Shaping a nanobody against a bacterial RNA-binding protein

The surface this nanobody covers on its target, a bacterial RNA-binding protein, has two parts: the end of a helix with the loop trailing from it, and a neighboring patch of strands and loops that mixes charged and hydrophobic side chains.

Target: MSDHKGQIVRATAGRDKEGIFCVMGVEKETGRLLLADGKRRRAAHPKAKKPRHVETLTQPDRPFDHPAIQKLKQGEPVSDRELRRALAAFKEGITLGER

Starting nanobody: EVQLLESGGGEVQPGGSLRLSCAASGFTISEYGMSWYRQAPGKQREWVSVIGRNGYTNYAESVKGRFTISRDNAKNTLYLQMSSLRAEDTAVYYCAKLILEGDRLLTYWGQGTLVTVKP

Every structure and binding outcome here is computed, and none is measured in an assay. Residues are numbered sequentially along each chain, without an antibody scheme, and belong to the nanobody unless marked as the target's.

At the start, Gly33 in CDR1, Arg53 in CDR2 and Leu100 in CDR3 form backbone hydrogen bonds along target Ile94 to Glu98, while Leu105 rests against target Arg10 and Ile20. Each mutant is made from, and compared with, the working design, meaning the best so far.

True or false: would Val50Tyr favor binding? False; predicted binding is much weaker. Val50 in CDR2 has no steady partner, whereas tyrosine reaches target Leu57. The ring may be too bulky for this space, despite the added contact.

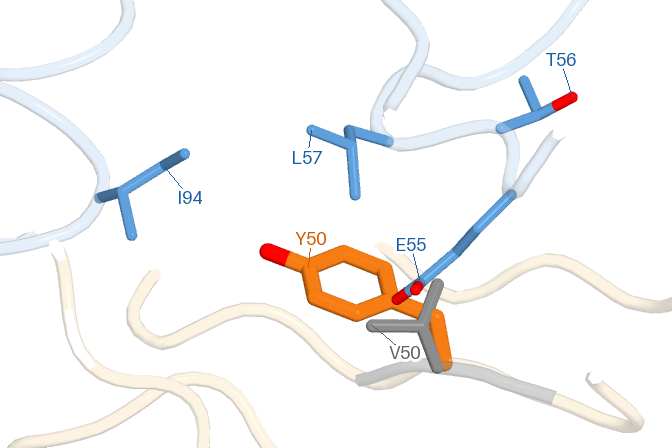
Val50Tyr near target Leu57 and Ile94, with the old binder laid onto the new pose (old side chain gray, new orange, target residues blue). These views use one predicted model apiece and draw its polar contacts as dashes; the text goes by what most predictions agree on, which may be fewer bonds.

What do Asn54Ser and Leu100Tyr do to binding? They weaken it in the prediction. Ser54 keeps the contact with target Gly93 and adds a backbone bond. Tyr100 keeps leucine's contacts and also touches target Ile94. These contacts do not explain the decline.

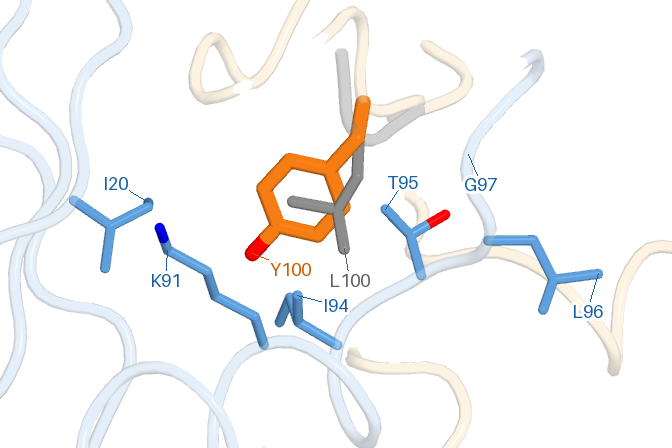
Leu100Tyr beside target Lys91, Ile94 and Thr95.

Would one anticipate weaker binding from Asn58Ala with Ile99Val? No, better binding is expected, and both mutations join the working design. In CDR2, Asn58 only grazes the target, but alanine settles against target Thr58 and Gln59, and neighboring Thr57 gains a hydrogen bond to target Arg62. In CDR3, Val99 meets target Glu98. Smaller side chains may allow a closer approach, though neither mutation can be credited alone.

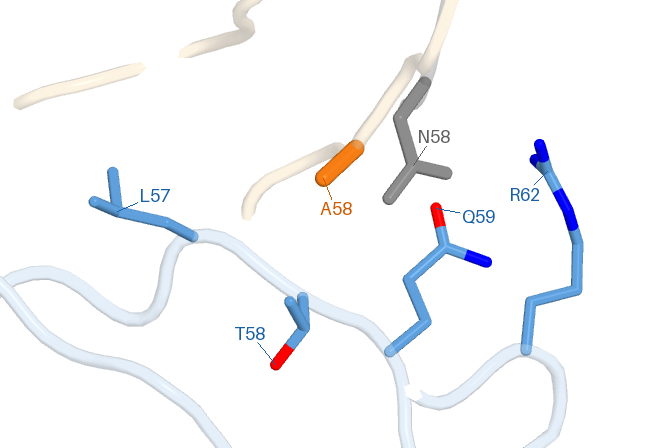
Asn58Ala beside target Thr58, Gln59 and Arg62.

Where does the mutant with Gly33Asn and Tyr56Asp land relative to the working design? Far below it in predicted binding. Asn33 retains a hydrogen bond to target Ile94 but loses glycine's backbone pairing. Asp56 gives up tyrosine's contacts with target Thr58, Gln59 and Arg62, and the nanobody shifts. Either mutation could be responsible.

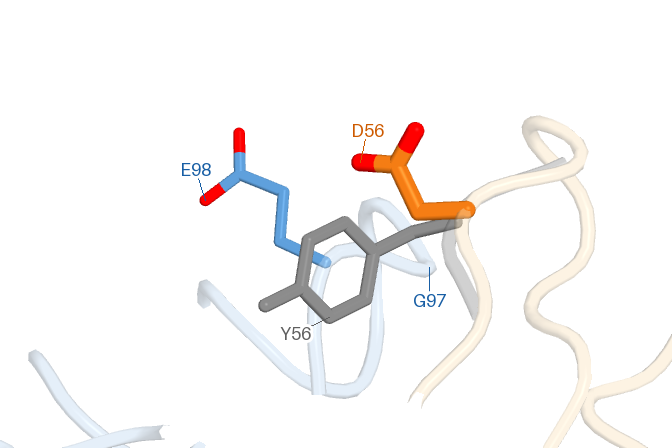
Tyr56Asp near target Gly97 and Glu98, with the old binder laid onto the new pose.

Is Tyr56Asn a help, a hindrance or neither? A predicted help, and it is carried forward. Asparagine makes no lasting contact in place of tyrosine's, but Ala58 now touches target Leu57, and Tyr108 hydrogen-bonds to target Glu98. Removing the ring perhaps lets the rest of the interface settle.

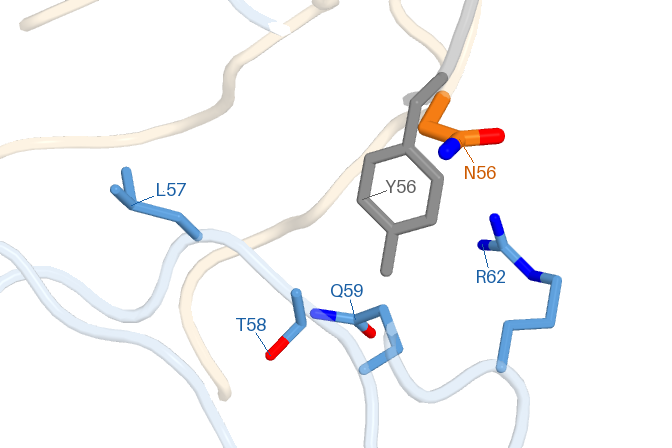
Tyr56Asn near target Thr58, Gln59 and Arg62.

Which is predicted to bind more tightly, the working design or its mutant with Val99Ile, Glu101Arg and Leu106Phe? Neither; they look equivalent, so the working design stays. Within CDR3, Arg101 turns a repulsion from target Glu98 into a salt bridge, and Phe106 touches target Glu18 as leucine does. However, Ile99 loses target Gly97 and Tyr108 loses its hydrogen bond, so gains and losses may cancel.

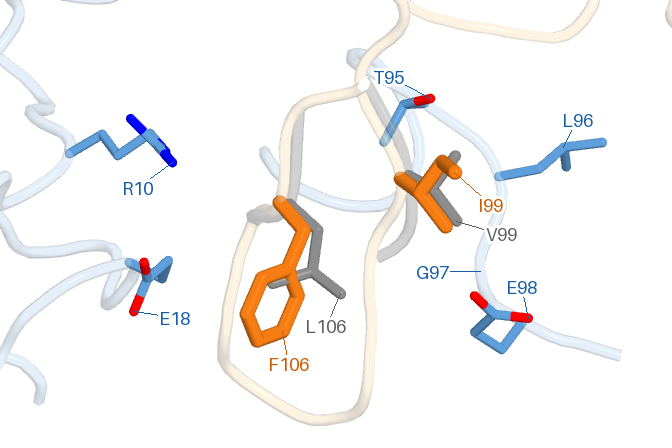
Val99Ile and Leu106Phe with target Glu18, Gly97 and Glu98.

True or false: would Glu31Asn favor binding? False; predicted binding is about the same, and Glu31 stays. Asparagine sits more closely against target Leu96, but a polar amide probably gains little from a hydrophobic neighbor.

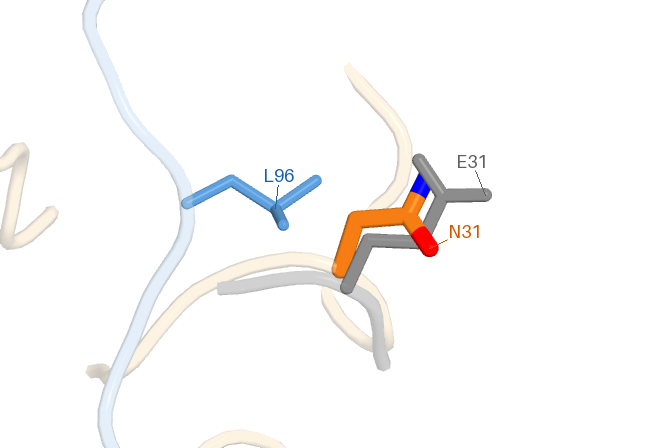
Glu31Asn beside target Leu96.

What do Arg53Gln, Leu98Phe and Leu105Thr do to binding? They greatly weaken it in the prediction. Arg53 lies along target Gly93 to Leu96, Leu98 contacts target Thr95, and Leu105 holds the strand patch. With all three changed, the nanobody cannot be placed reliably, so there are no new contacts to interpret.

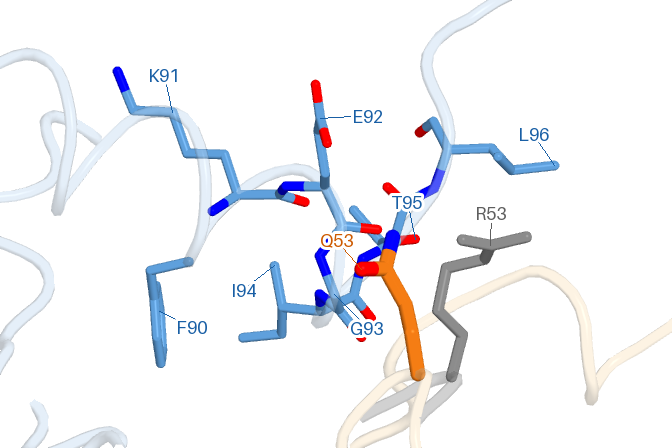
Arg53Gln near target Gly93 to Leu96, with the mutant laid onto the earlier pose.

Would one anticipate weaker binding from Leu105His with Tyr108Lys? Yes, much weaker binding is expected. Histidine puts a polar ring where leucine meets target Arg10 and Ile20, and lysine replaces a hydrogen-bond partner of target Glu98. Again the pose is uncertain. Both mutants lacking Leu105 suggest that it matters, though neither isolates it.

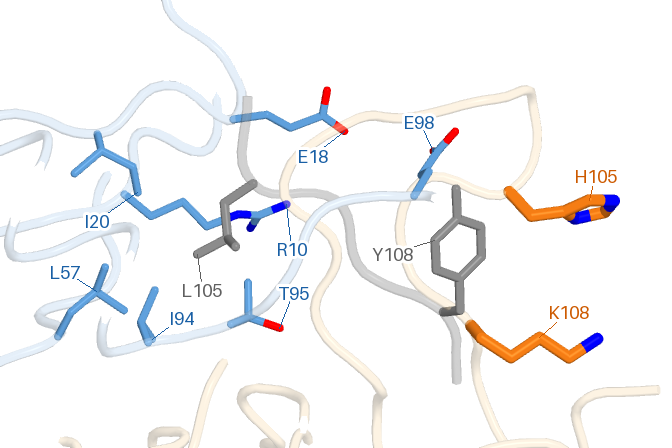
Leu105His and Tyr108Lys near target Arg10, Ile20 and Glu98, with the mutant laid onto the earlier pose.

Where does the mutant with Arg53Thr and Leu106Thr land? Far below the working design in computed binding. Thr53 bonds to target Gly93 but loses arginine's packing along target Ile94 to Leu96, and Thr106 scarcely reaches target Glu18. Threonine may be too short at either site.

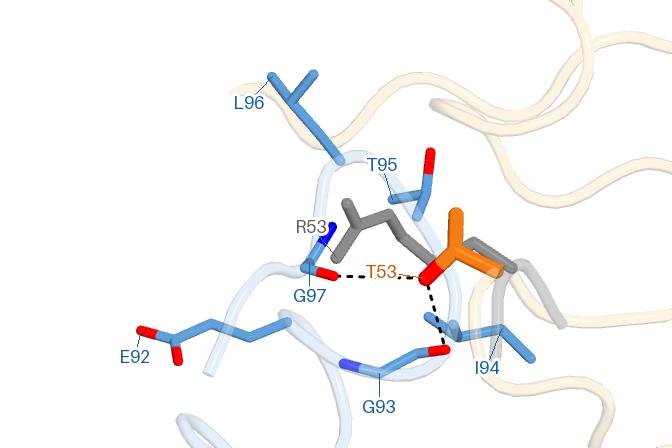
Arg53Thr beside target Gly93 to Leu96.

What is the verdict on Ala58Asp: help, hindrance or neither? A large predicted hindrance. Aspartate forms a salt bridge with target Arg62 but abandons the packing against target Leu57, Thr58 and Gln59. Farther away, Gly33 and Asn54 each lose a hydrogen bond. A close fit seems worth more here than a charge pair.

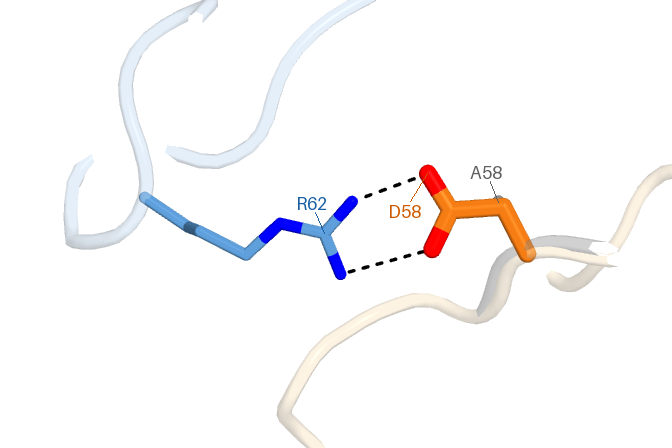
Ala58Asp and target Arg62, with the old binder laid onto the new pose.

Which is modelled to bind more tightly, the Gly33Arg mutant or the working design? The working design, by a wide margin. Arginine reaches the backbone of target Arg99, but the bonds to target Ile94 and Thr95 disappear and the nanobody moves. A long side chain apparently cannot fit where the two backbones meet.

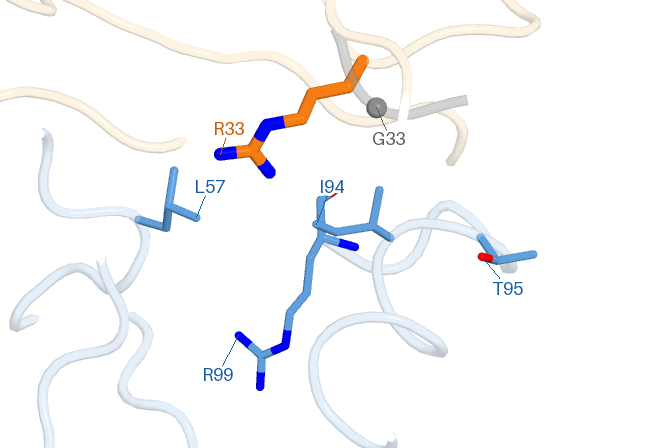
Gly33Arg with target Ile94, Thr95 and Arg99.

True or false: would Gly33Val, Thr57Gln and Asp103Met together favor binding? False; they are predicted to disfavor it strongly. Val33 touches target Ile94 and Thr95 without glycine's hydrogen bonds, and Gln57 loses the bonds to target Arg62. In a shifted pose, Met103 trades salt bridges with target Lys39 and Lys91 for contacts with target Ile20, Asp37 and Leu87. Any of these losses could contribute.

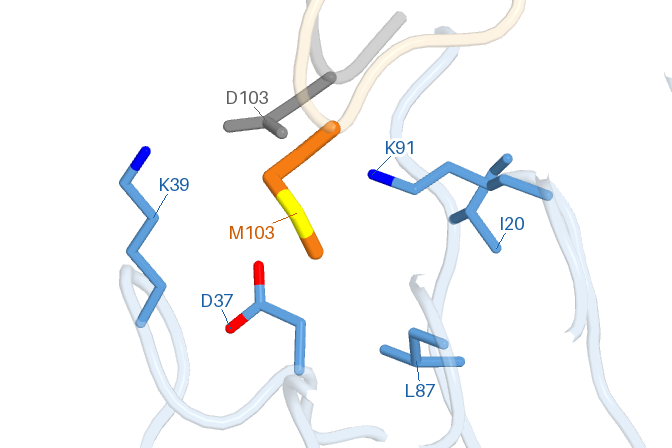
Asp103Met among target Ile20, Asp37, Lys39, Leu87 and Lys91.

What do Gly33Ile and Gly52Ile do to binding? They are predicted to weaken it. Ile33 leans on target Ile94, but both it and Arg53 lose their backbone bonds to that residue. Ile52 in CDR2 only brushes target Leu57 and Ile94, apparently offering little in return.

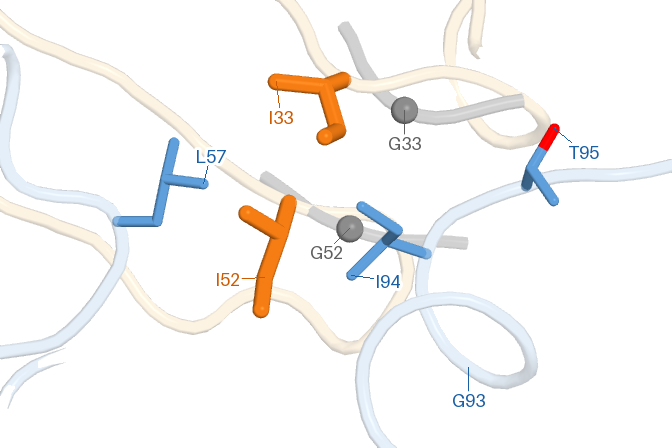
Gly33Ile and Gly52Ile near target Leu57 and Ile94.

Would one anticipate weaker binding from Tyr59Lys? No, comparable binding is expected, and the mutation is not kept. Both residues bond to target Gln59 through their own backbone, which probably explains the tolerance at this CDR2 position.

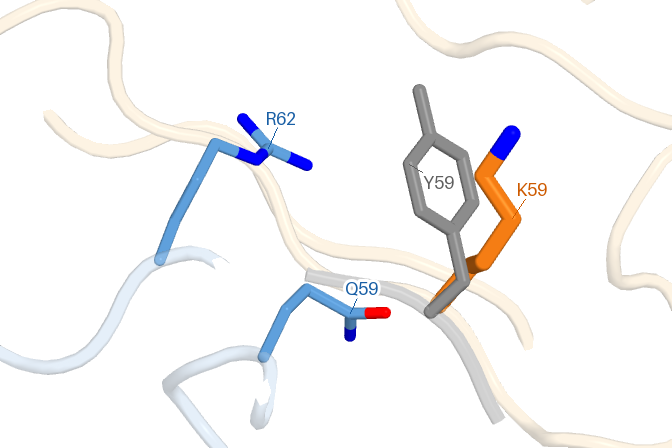
Tyr59Lys near target Gln59 and Arg62.

Where does the mutant with Gly33Ala, Gly52Leu and Glu101Arg land? Above the working design in predicted binding, and all three mutations are kept. Unlike the larger replacements, Ala33 preserves both bonds to target Ile94 and Thr95. Leu52 adds hydrophobic packing against target Phe90 and Ile94, and Arg101 pairs with target Glu98. These gains seem to outweigh hydrogen bonds lost at Arg53 and Asn54, though each mutation's share is unknown.

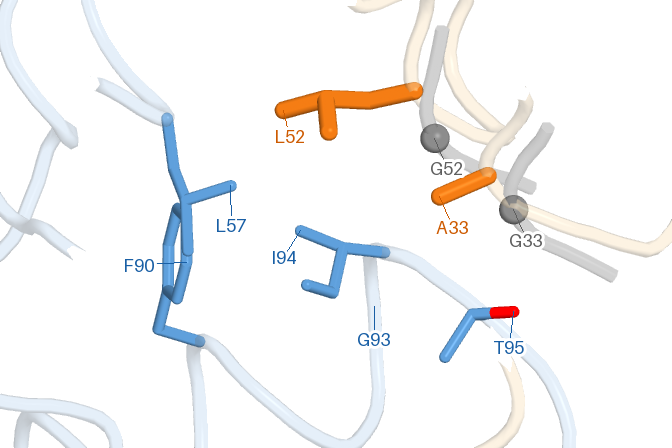
Gly33Ala and Gly52Leu beside target Phe90, Ile94 and Thr95.

Are Glu31Ser, Ala33Gly and Leu106Tyr together a help, a hindrance or neither? A predicted hindrance. All three positions keep their contacts, so the cause is unclear. Elsewhere, Leu100 loses its backbone bond to target Leu96 and Arg104 approaches the like charge of target Arg40, either of which may contribute.

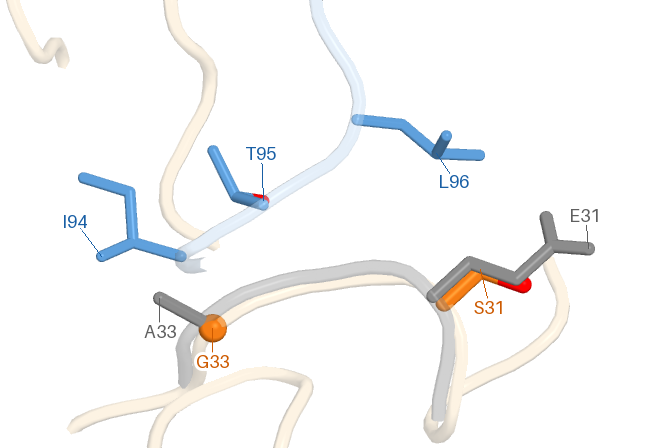
Glu31Ser and Ala33Gly beside target Ile94, Thr95 and Leu96.

The best design overall carries Gly33Ala, Gly52Leu, Tyr56Asn, Asn58Ala, Ile99Val and Glu101Arg. Its interface is modelled with confidence, and it is predicted to bind far better than the starting nanobody.

Final nanobody: EVQLLESGGGEVQPGGSLRLSCAASGFTISEYAMSWYRQAPGKQREWVSVILRNGNTAYAESVKGRFTISRDNAKNTLYLQMSSLRAEDTAVYYCAKLVLRGDRLLTYWGQGTLVTVKP

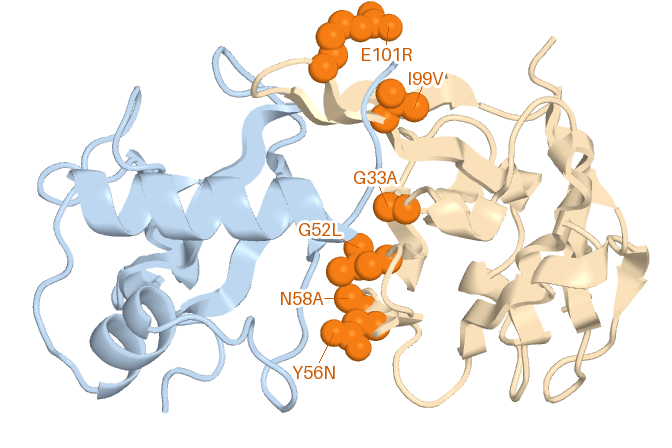
The final complex, with the target pale blue, the nanobody pale orange and side chains that differ from the start as orange spheres.

The predictions favor a binder that pairs its backbone with target Ile94 to Leu96, through positions 31, 33, 53 and 100. Position 33 needs to be tiny, with alanine in the best design. Nearby, the favored combination has leucine at 52 against target Phe90 and Ile94, a long arginine at 53, and Val99 and Arg101 beside target Glu98. Facing target Leu57 to Arg62, compact residues fare best: Val50, Asn56 and Ala58. The best design also retains hydrophobic Leu105 against target Ile20, acidic Asp103 between target Lys39 and Lys91, and Arg104 and Leu106 on target Glu18.

The predictions disfavor arginine at 33, tyrosine at 50 and aspartate at 58. Combined mutants also warn against other residues larger than alanine at 33, shorter ones at 53 and polar ones at 105. On this surface, a new contact is seldom predicted to repay the loss of a close backbone fit.